# Mutations in a minibinder against the ribosomal silencing factor RsfS

A tryptophan on a β-strand marked the binding site on RsfS, the ribosomal silencing factor of Amylolactobacillus. Around it lay leucines, further aromatic residues and acidic side chains. A 67-residue helical minibinder was mutated against this surface, each trial starting from the best design so far. All structures and effects described here were computed, not measured.

Target sequence: MNSKDLLKLIVGAVDEKHGEEIIVYDMRGISILSDYVVITNGNSNRQAHAITENVSEKLKEVNYYDFNIEGNKDSNWLLIDAKEVLVNVFTDEAREFYGLEKLWSDAKEIPVAELVD

Starting binder: PNFEKMPIAEVVKFAKDHKGNKRLANMAKQFRADNMPEEPARILLKVLEKTDAEAAQVMRDVLKMMQ

This is the structural model for those sequences.
């Protein structure tokens, strides 16, 4: 599975659990350690965790186990480190507070429409 | 600069962008260390280690200041 196929699987899982305002940054040519960064939010802690769990489940379904999840049940920012794809799942308020998107003003965004059916 | 009104990641970027001004960069790093819980600081470092090596070093410095 190449990193683009991995990205499509992840974004599909996020979308299935109604992740809000999904943004995908193309990091190729900027970093050699990550190809894509995904940012999304849930409207609550519960939804953010449900999105994260669904991504984990979909990865396991295709026998992709090379990922780690940072954060706990009380976290408002969860990181799924799937090596070539980094997935950041926030609550609404945490997304604004941390402002992670400010870091990648020079990166191209991949339209989500290209990543979902 | 008014760090209190900036998102967390923007202060980190500020410190990186001003590395040639030691006083200003250290002010931003110290503000981050004083105003951020350790768990999200470690998550941010993990993201930066794979996306921006210079910003990752800023966050390593911040985490050291928190200790």
């Amino acid at each position: 599975m190449n990193s683009k196929d991995l990205l499509k699987l992840i974004v599909g899982a996020v979308d299935e659990k109604h992740g809000e305002e999904i943004i995908v940054y193309d990091m190729r040519g900027i970093s050699i350690l990550s190809d894509y960064v995904v940012i999304t939010n849930g409207n609550s802690n519960r939804q953010a965790h449900a999105i994260t769990e669904n991504v984990s489940e979909k990865l396991k379904e295709v026998n992709y186990y090379d990922f780690n999840i940072e954060g706990n049940k009380d976290s408002n920012w969860l990181l799924i480190d799937a090596k070539e794809v980094l997935v950041n799942v926030f609550t609404d308020e945490a997304r604004e507070f941390y402002g992670l998107e400010k870091l990648w003003s020079d990166a191209k965004e991949i339209p989500v429409a290209e990543l979902v059916d | 600069p008014n760090f209190e009104k900036m998102p967390i990641a923007e202060v980190v970027k500020f410190a990186k962008d001003h590395k040639g001004n030691k006083r200003l960069a250290n002010m931003a790093k110290q503000f981050r260390a004083d105003n951020m819980p350790e768990e999200p600081a470690r998550i941010l470092l993990k993201v930066l280690e794979k996306t921006d090596a210079e910003a990752a070093q800023v966050m390593r410095d911040v985490l050291k200041m928190m200790q």

In the starting model, binder helix 3 crossed that tryptophan, target W77, and extended toward target D81 and W104. Binder helix 1 met target F97, Y98 and L103.

## Trial 1: K50F

K50F greatly reduced predicted binding. In helix 3, K50 had formed a salt bridge with target D81, hydrogen-bonded to the K83 backbone and lain against L33 and L86. The variant could not be placed reliably, probably because phenylalanine offers hydrophobic surface without the charged tip.

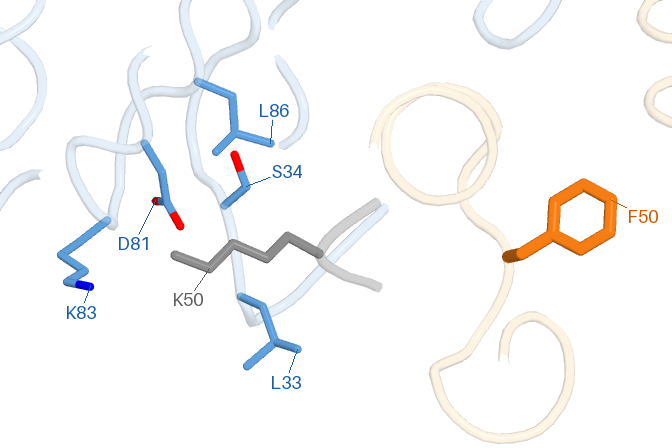
K50F overlaid on the earlier pose near target L33, S34, D81, K83 and L86, with the old side chain gray, the new one orange and target residues blue. Throughout, dashed lines are the polar contacts of just the one model drawn; the text follows the consensus of the predictions, so the two can differ.

## Trial 2: E10T

E10T was predicted to be deleterious. In helix 1, E10 had only grazed target K102, and threonine made no lasting contact. Binder I8 also lost target F97, and binder E39 its hydrogen bond to target N72, suggesting a wider shift.

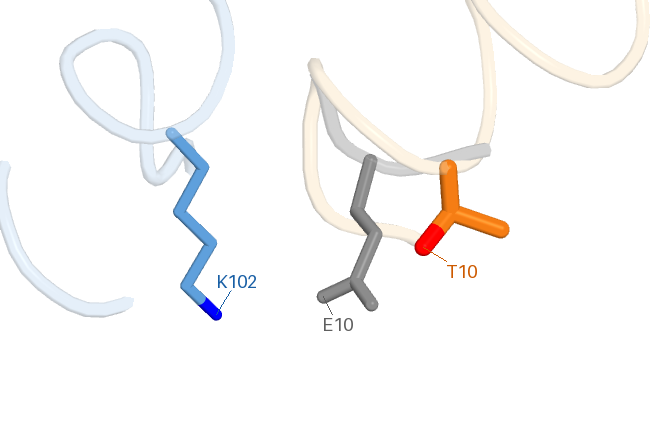
E10T beside target K102.

## Trial 3: L44A+E49Q

L44A+E49Q came out behind in the prediction. Both helix 3 positions kept their partners, 44 against target W77 and 49 brushing L33. Binder I8, however, moved from target F97 toward W77 and took over binder A9's backbone bond to Y98. Neither mutation could be blamed separately.

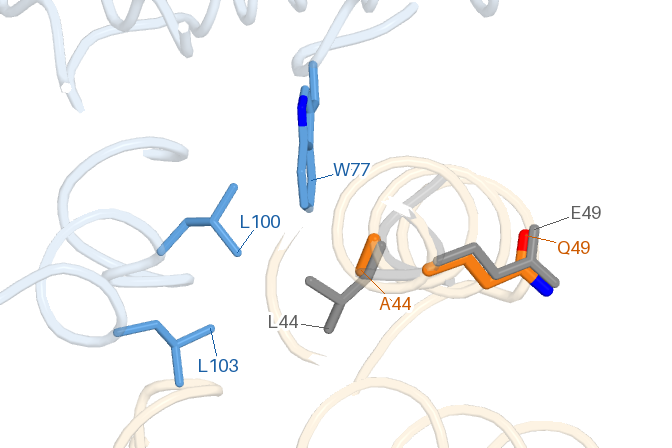
L44A+E49Q with target W77, L100 and L103.

## Trial 4: A9E

With A9E, predicted affinity decreased sharply. In helix 1, A9 had touched target L103 and shared a backbone hydrogen bond with Y98. Glutamate kept neither contact, and neighboring I8 lost target F97. A long, charged side chain probably suited this close, nonpolar approach poorly.

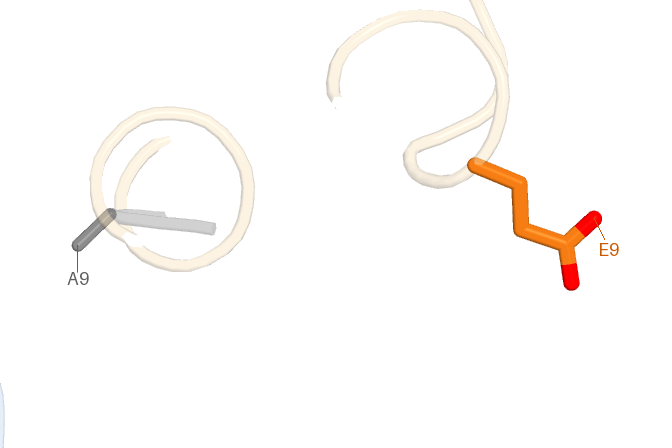
A9E, with the old binder overlaid on the new pose and no target residue close enough to draw.

## Trial 5: A9T+T51N

The modelled interface deteriorated markedly with A9T+T51N. T9 kept the backbone bond to target Y98 and added hydrogen bonds to the Y98 and G99 backbones. In helix 3, N51 retained target W104 but lost M27. The added bonds did not translate into a better design, and the two mutations' effects were not separable.

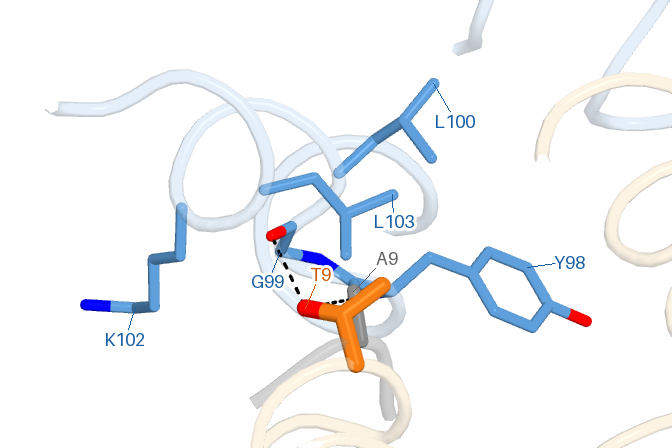
A9T among target Y98, G99, L100, K102 and L103.

## Trial 6: M36I+P37E

M36I+P37E improved predicted binding and became the best design so far. In the loop before helix 3, M36 had rested on target Y98, whereas neither I36 nor E37 steadily touched the target. Binder L48 gained contact with target L103, so the benefit may have been indirect.

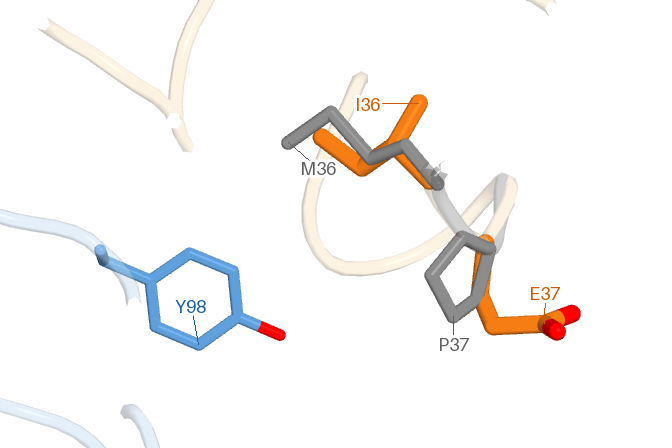
M36I+P37E near target Y98.

## Trial 7: I8H+K50L

I8H+K50L was predicted to be strongly deleterious. The pair replaced the isoleucine lying against target F97 and Y98 and removed the charge paired with target D81. No dependable binding mode emerged, and either change could have been responsible.

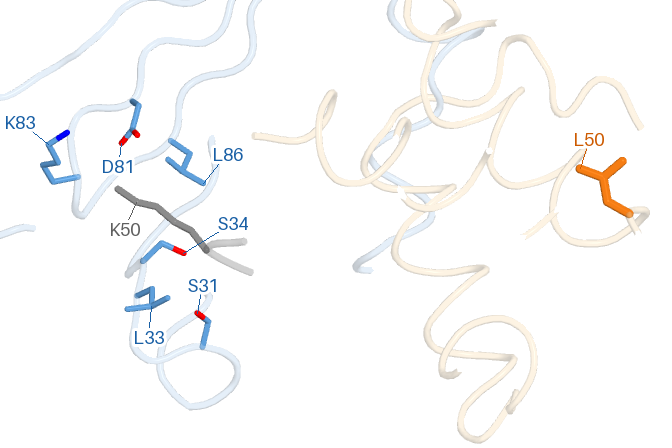
K50L overlaid on the earlier pose near target S31, L33, S34, D81, K83 and L86.

## Trial 8: K22P

Predicted affinity decreased with K22P. This helix 2 position had no stable target contact before or after, but binder L48 lost target L103. Proline restricts the backbone and may have disturbed the binder's fold.

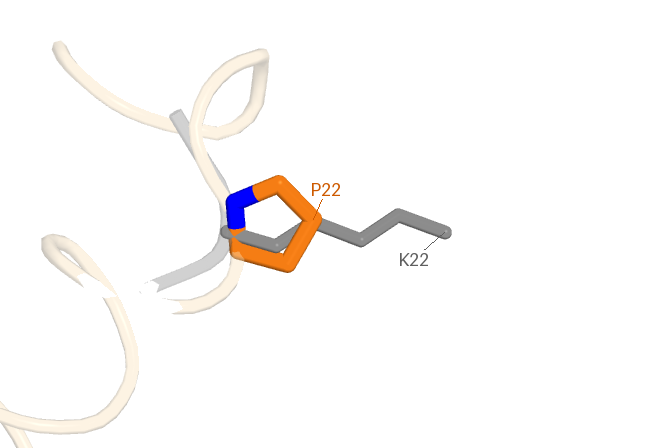
K22P, with no target residue in drawing range.

## Trial 9: A41F+E49Q

A41F+E49Q reduced predicted binding. In helix 3, position 41 stayed off the target and position 49 still skimmed target L33. Binder I8 shifted from target F97 toward W77, as in trial 3. The shared E49Q was a possible cause, but it was not tested alone.

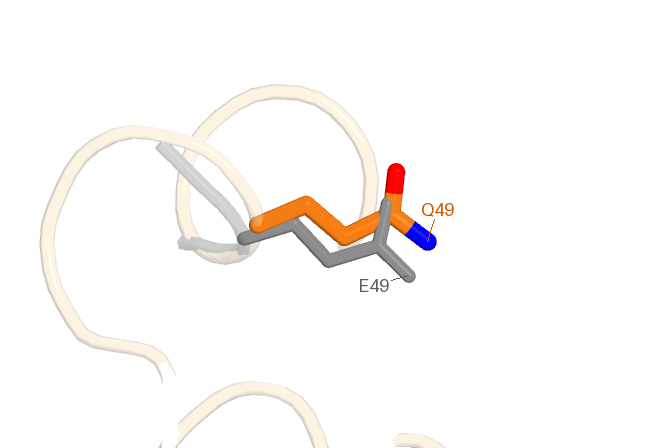
E49Q, with no target residue near enough to show.

## Trial 10: E39D+I43P

E39D+I43P came out far behind in the prediction. The shorter D39 lost the hydrogen bonds to target N72 and S75. P43 kept target W77 and L79 but lost E70, and binder P40 slipped off W77. Reduced reach, a proline distorting helix 3, or both could explain this.

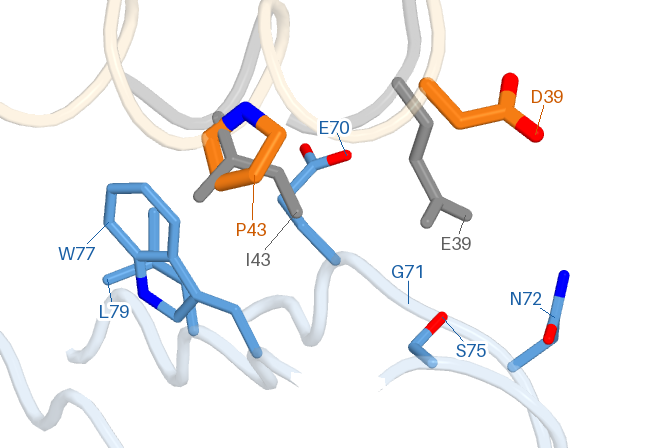
E39D+I43P with target E70, G71, N72, S75, W77 and L79.

## Trial 11: R23K

R23K greatly decreased predicted affinity, although it conserved the charge. Neither residue at this helix 2 position steadily contacted the target, yet binder P7 lost target G99 and binder I8 lost F97. The contacts did not explain how the effect reached helix 1.

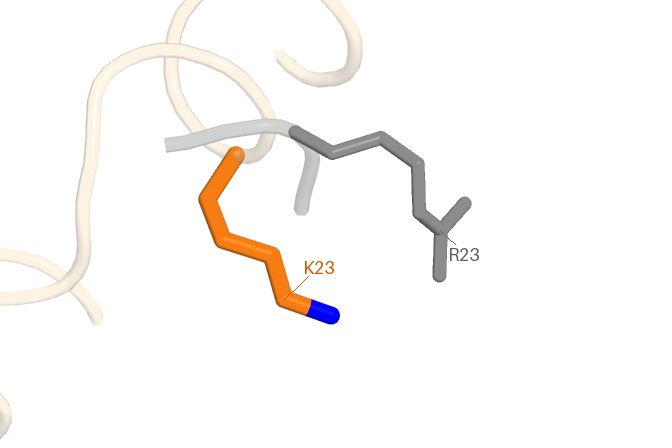
R23K, with the old binder overlaid on the new pose and no target residue in range.

## Trial 12: A9G

The modelled interface deteriorated with A9G. Glycine preserved the backbone bond to target Y98 but gave up alanine's contacts with L100 and L103. The methyl group probably filled a small hydrophobic space, and may also have steadied the helix.

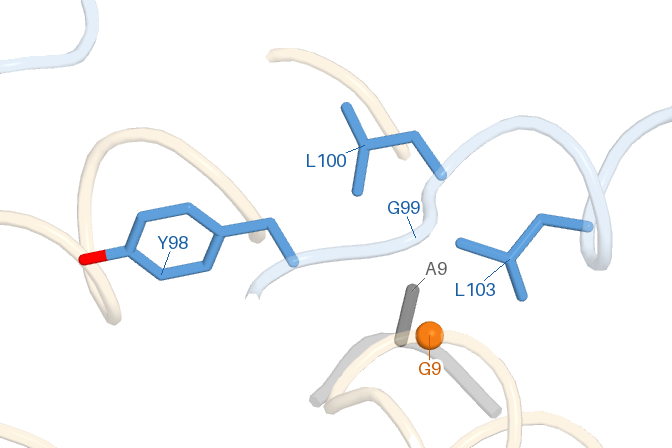
A9G beside target Y98, G99, L100 and L103.

## Trial 13: A9L

Predicted binding was much reduced by A9L. Leucine reached target G99, L100 and L103, but the backbone bond to Y98 disappeared, as did binder K50's bonds to target S34 and K83. The extra bulk seemed to hold the backbones apart.

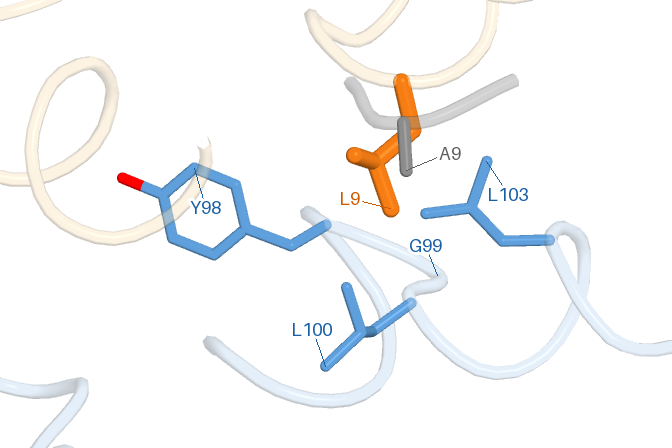
A9L beside target Y98, G99, L100 and L103.

## Trial 14: I8S

I8S was predicted to be highly deleterious. Isoleucine had nestled against target F97 and Y98, with a backbone bond to F97. Serine kept none of this, and binder A9 lost its bond to Y98. A hydrophobic side chain here likely held both backbone bonds in register.

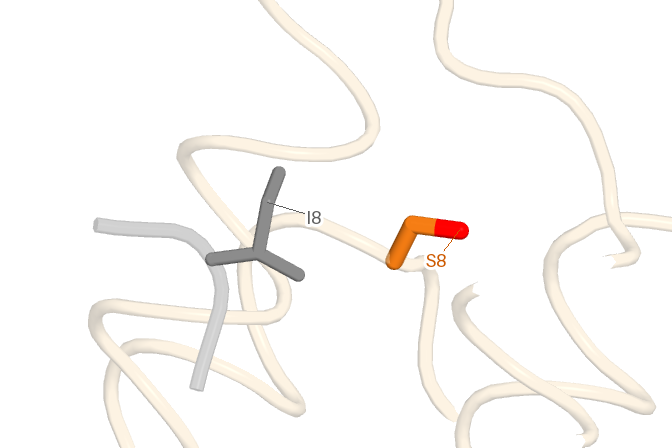
I8S, with the old binder overlaid on the new pose and no target residue near enough to draw.

## Trial 15: K50L

K50L alone came out far behind in the prediction, again with no reliable placement. Leucine could in principle suit target L33 and L86, but it cannot pair with D81 or donate a side-chain hydrogen bond to the K83 backbone. Together with K50F, this implied that the site needed lysine's amino group.

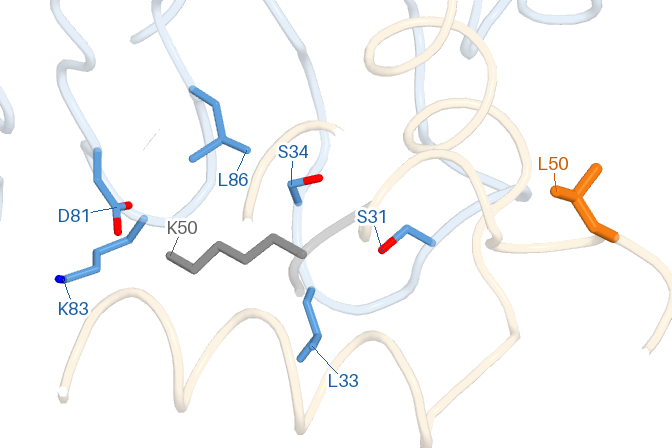
K50L overlaid on the earlier pose among target S31, L33, S34, D81, K83 and L86.

## Trial 16: L44W+T51Y

With L44W+T51Y, the modelled interface deteriorated severely. L44 had lain against target W77, and T51 against M27 and W104, whereas the variant's position on the target was uncertain. One or both large rings may have crowded a helix face that already met tryptophans.

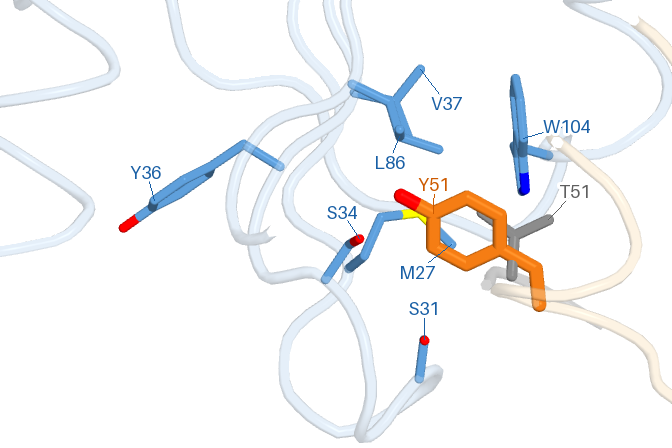
T51Y with target M27, S31, S34, Y36, V37, L86 and W104.

## Trial 17: I36M

I36M increased predicted affinity and was carried forward. The restored methionine lightly touched target Y98, which isoleucine had not steadily reached, while binder L48 lost target L103. Only P37E now differed from the start, so the gain in trial 6 could be assigned to it, although no direct contact explained why.

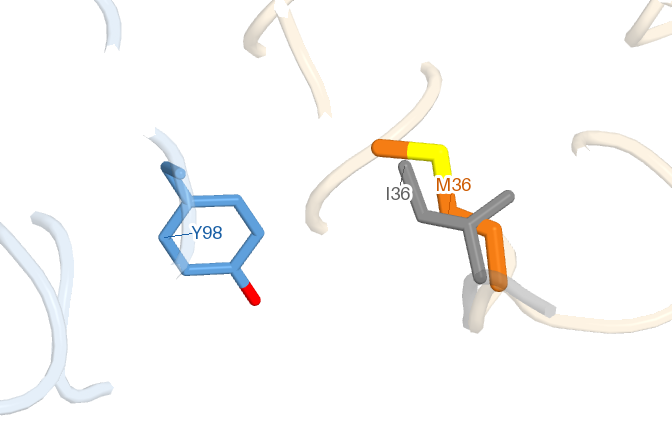
I36M near target Y98.

## Trial 18: R32L

R32L was predicted to be beneficial and was retained. Neither side chain at this helix 2 position made a persistent target contact, and binder K50 lost a backbone bond to target S34. The contacts did not account for the gain, which may have arisen within the binder.

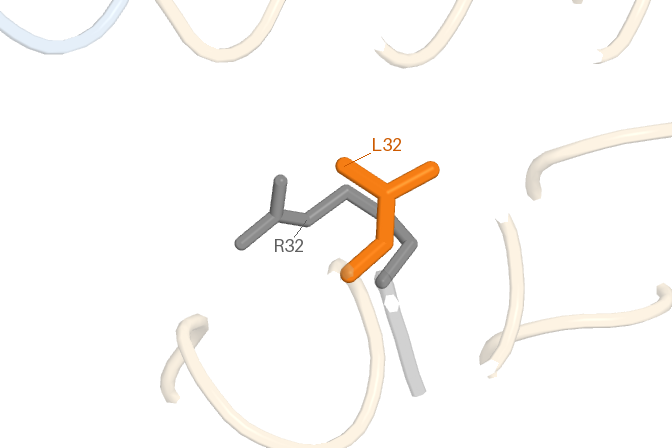
R32L, with no target residue close enough to show.

## The final design: R32L+P37E

The overall best design carried R32L+P37E. It came out far ahead of the start in the prediction, with a confidently modelled interface that retained the original anchors and included a salt bridge from binder E10 to target K102.

Final binder: PNFEKMPIAEVVKFAKDHKGNKRLANMAKQFLADNMEEEPARILLKVLEKTDAEAAQVMRDVLKMMQ

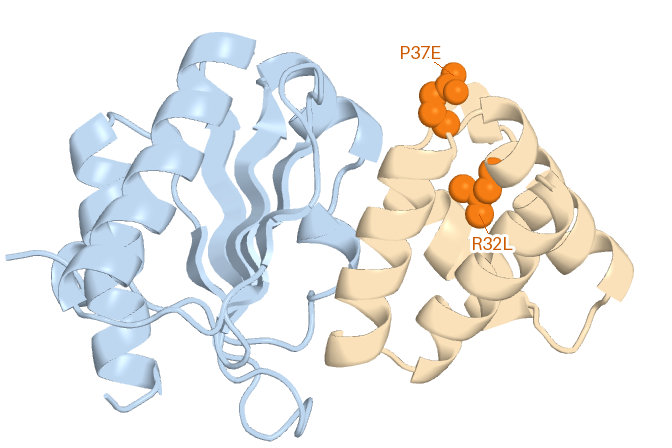
The final complex, with the target pale blue, the binder pale orange and the R32L and P37E side chains as orange spheres.

## What the predictions favored against RsfS

The predictions favored a binder anchored in two places. In helix 3, position 50 called for lysine, with its aliphatic stem against target L33 and L86 and its charge at D81. In helix 1, hydrophobic I8 and small A9 allowed backbone hydrogen bonds to target F97 and Y98, and glutamate was preferred to threonine at position 10, near target K102.

Between these anchors, binder P40, I43, L44, V47 and T51 covered target W77, L79 and W104 with modestly sized side chains. Binder E39 reached target N72 and S75, and binder K46 paired with target E70. Support for these positions came only from contacts or combined mutations. At binder position 36, methionine was favored over isoleucine beside target Y98.

The predictions disfavored hydrophobic replacements for K50, serine at position 8, and glycine or larger residues at position 9. Variants with new helical prolines or added aromatic bulk in helix 3 also fell behind. Positions off the interface mattered in both directions: R23K was costly, while both retained mutations lay outside the direct contacts.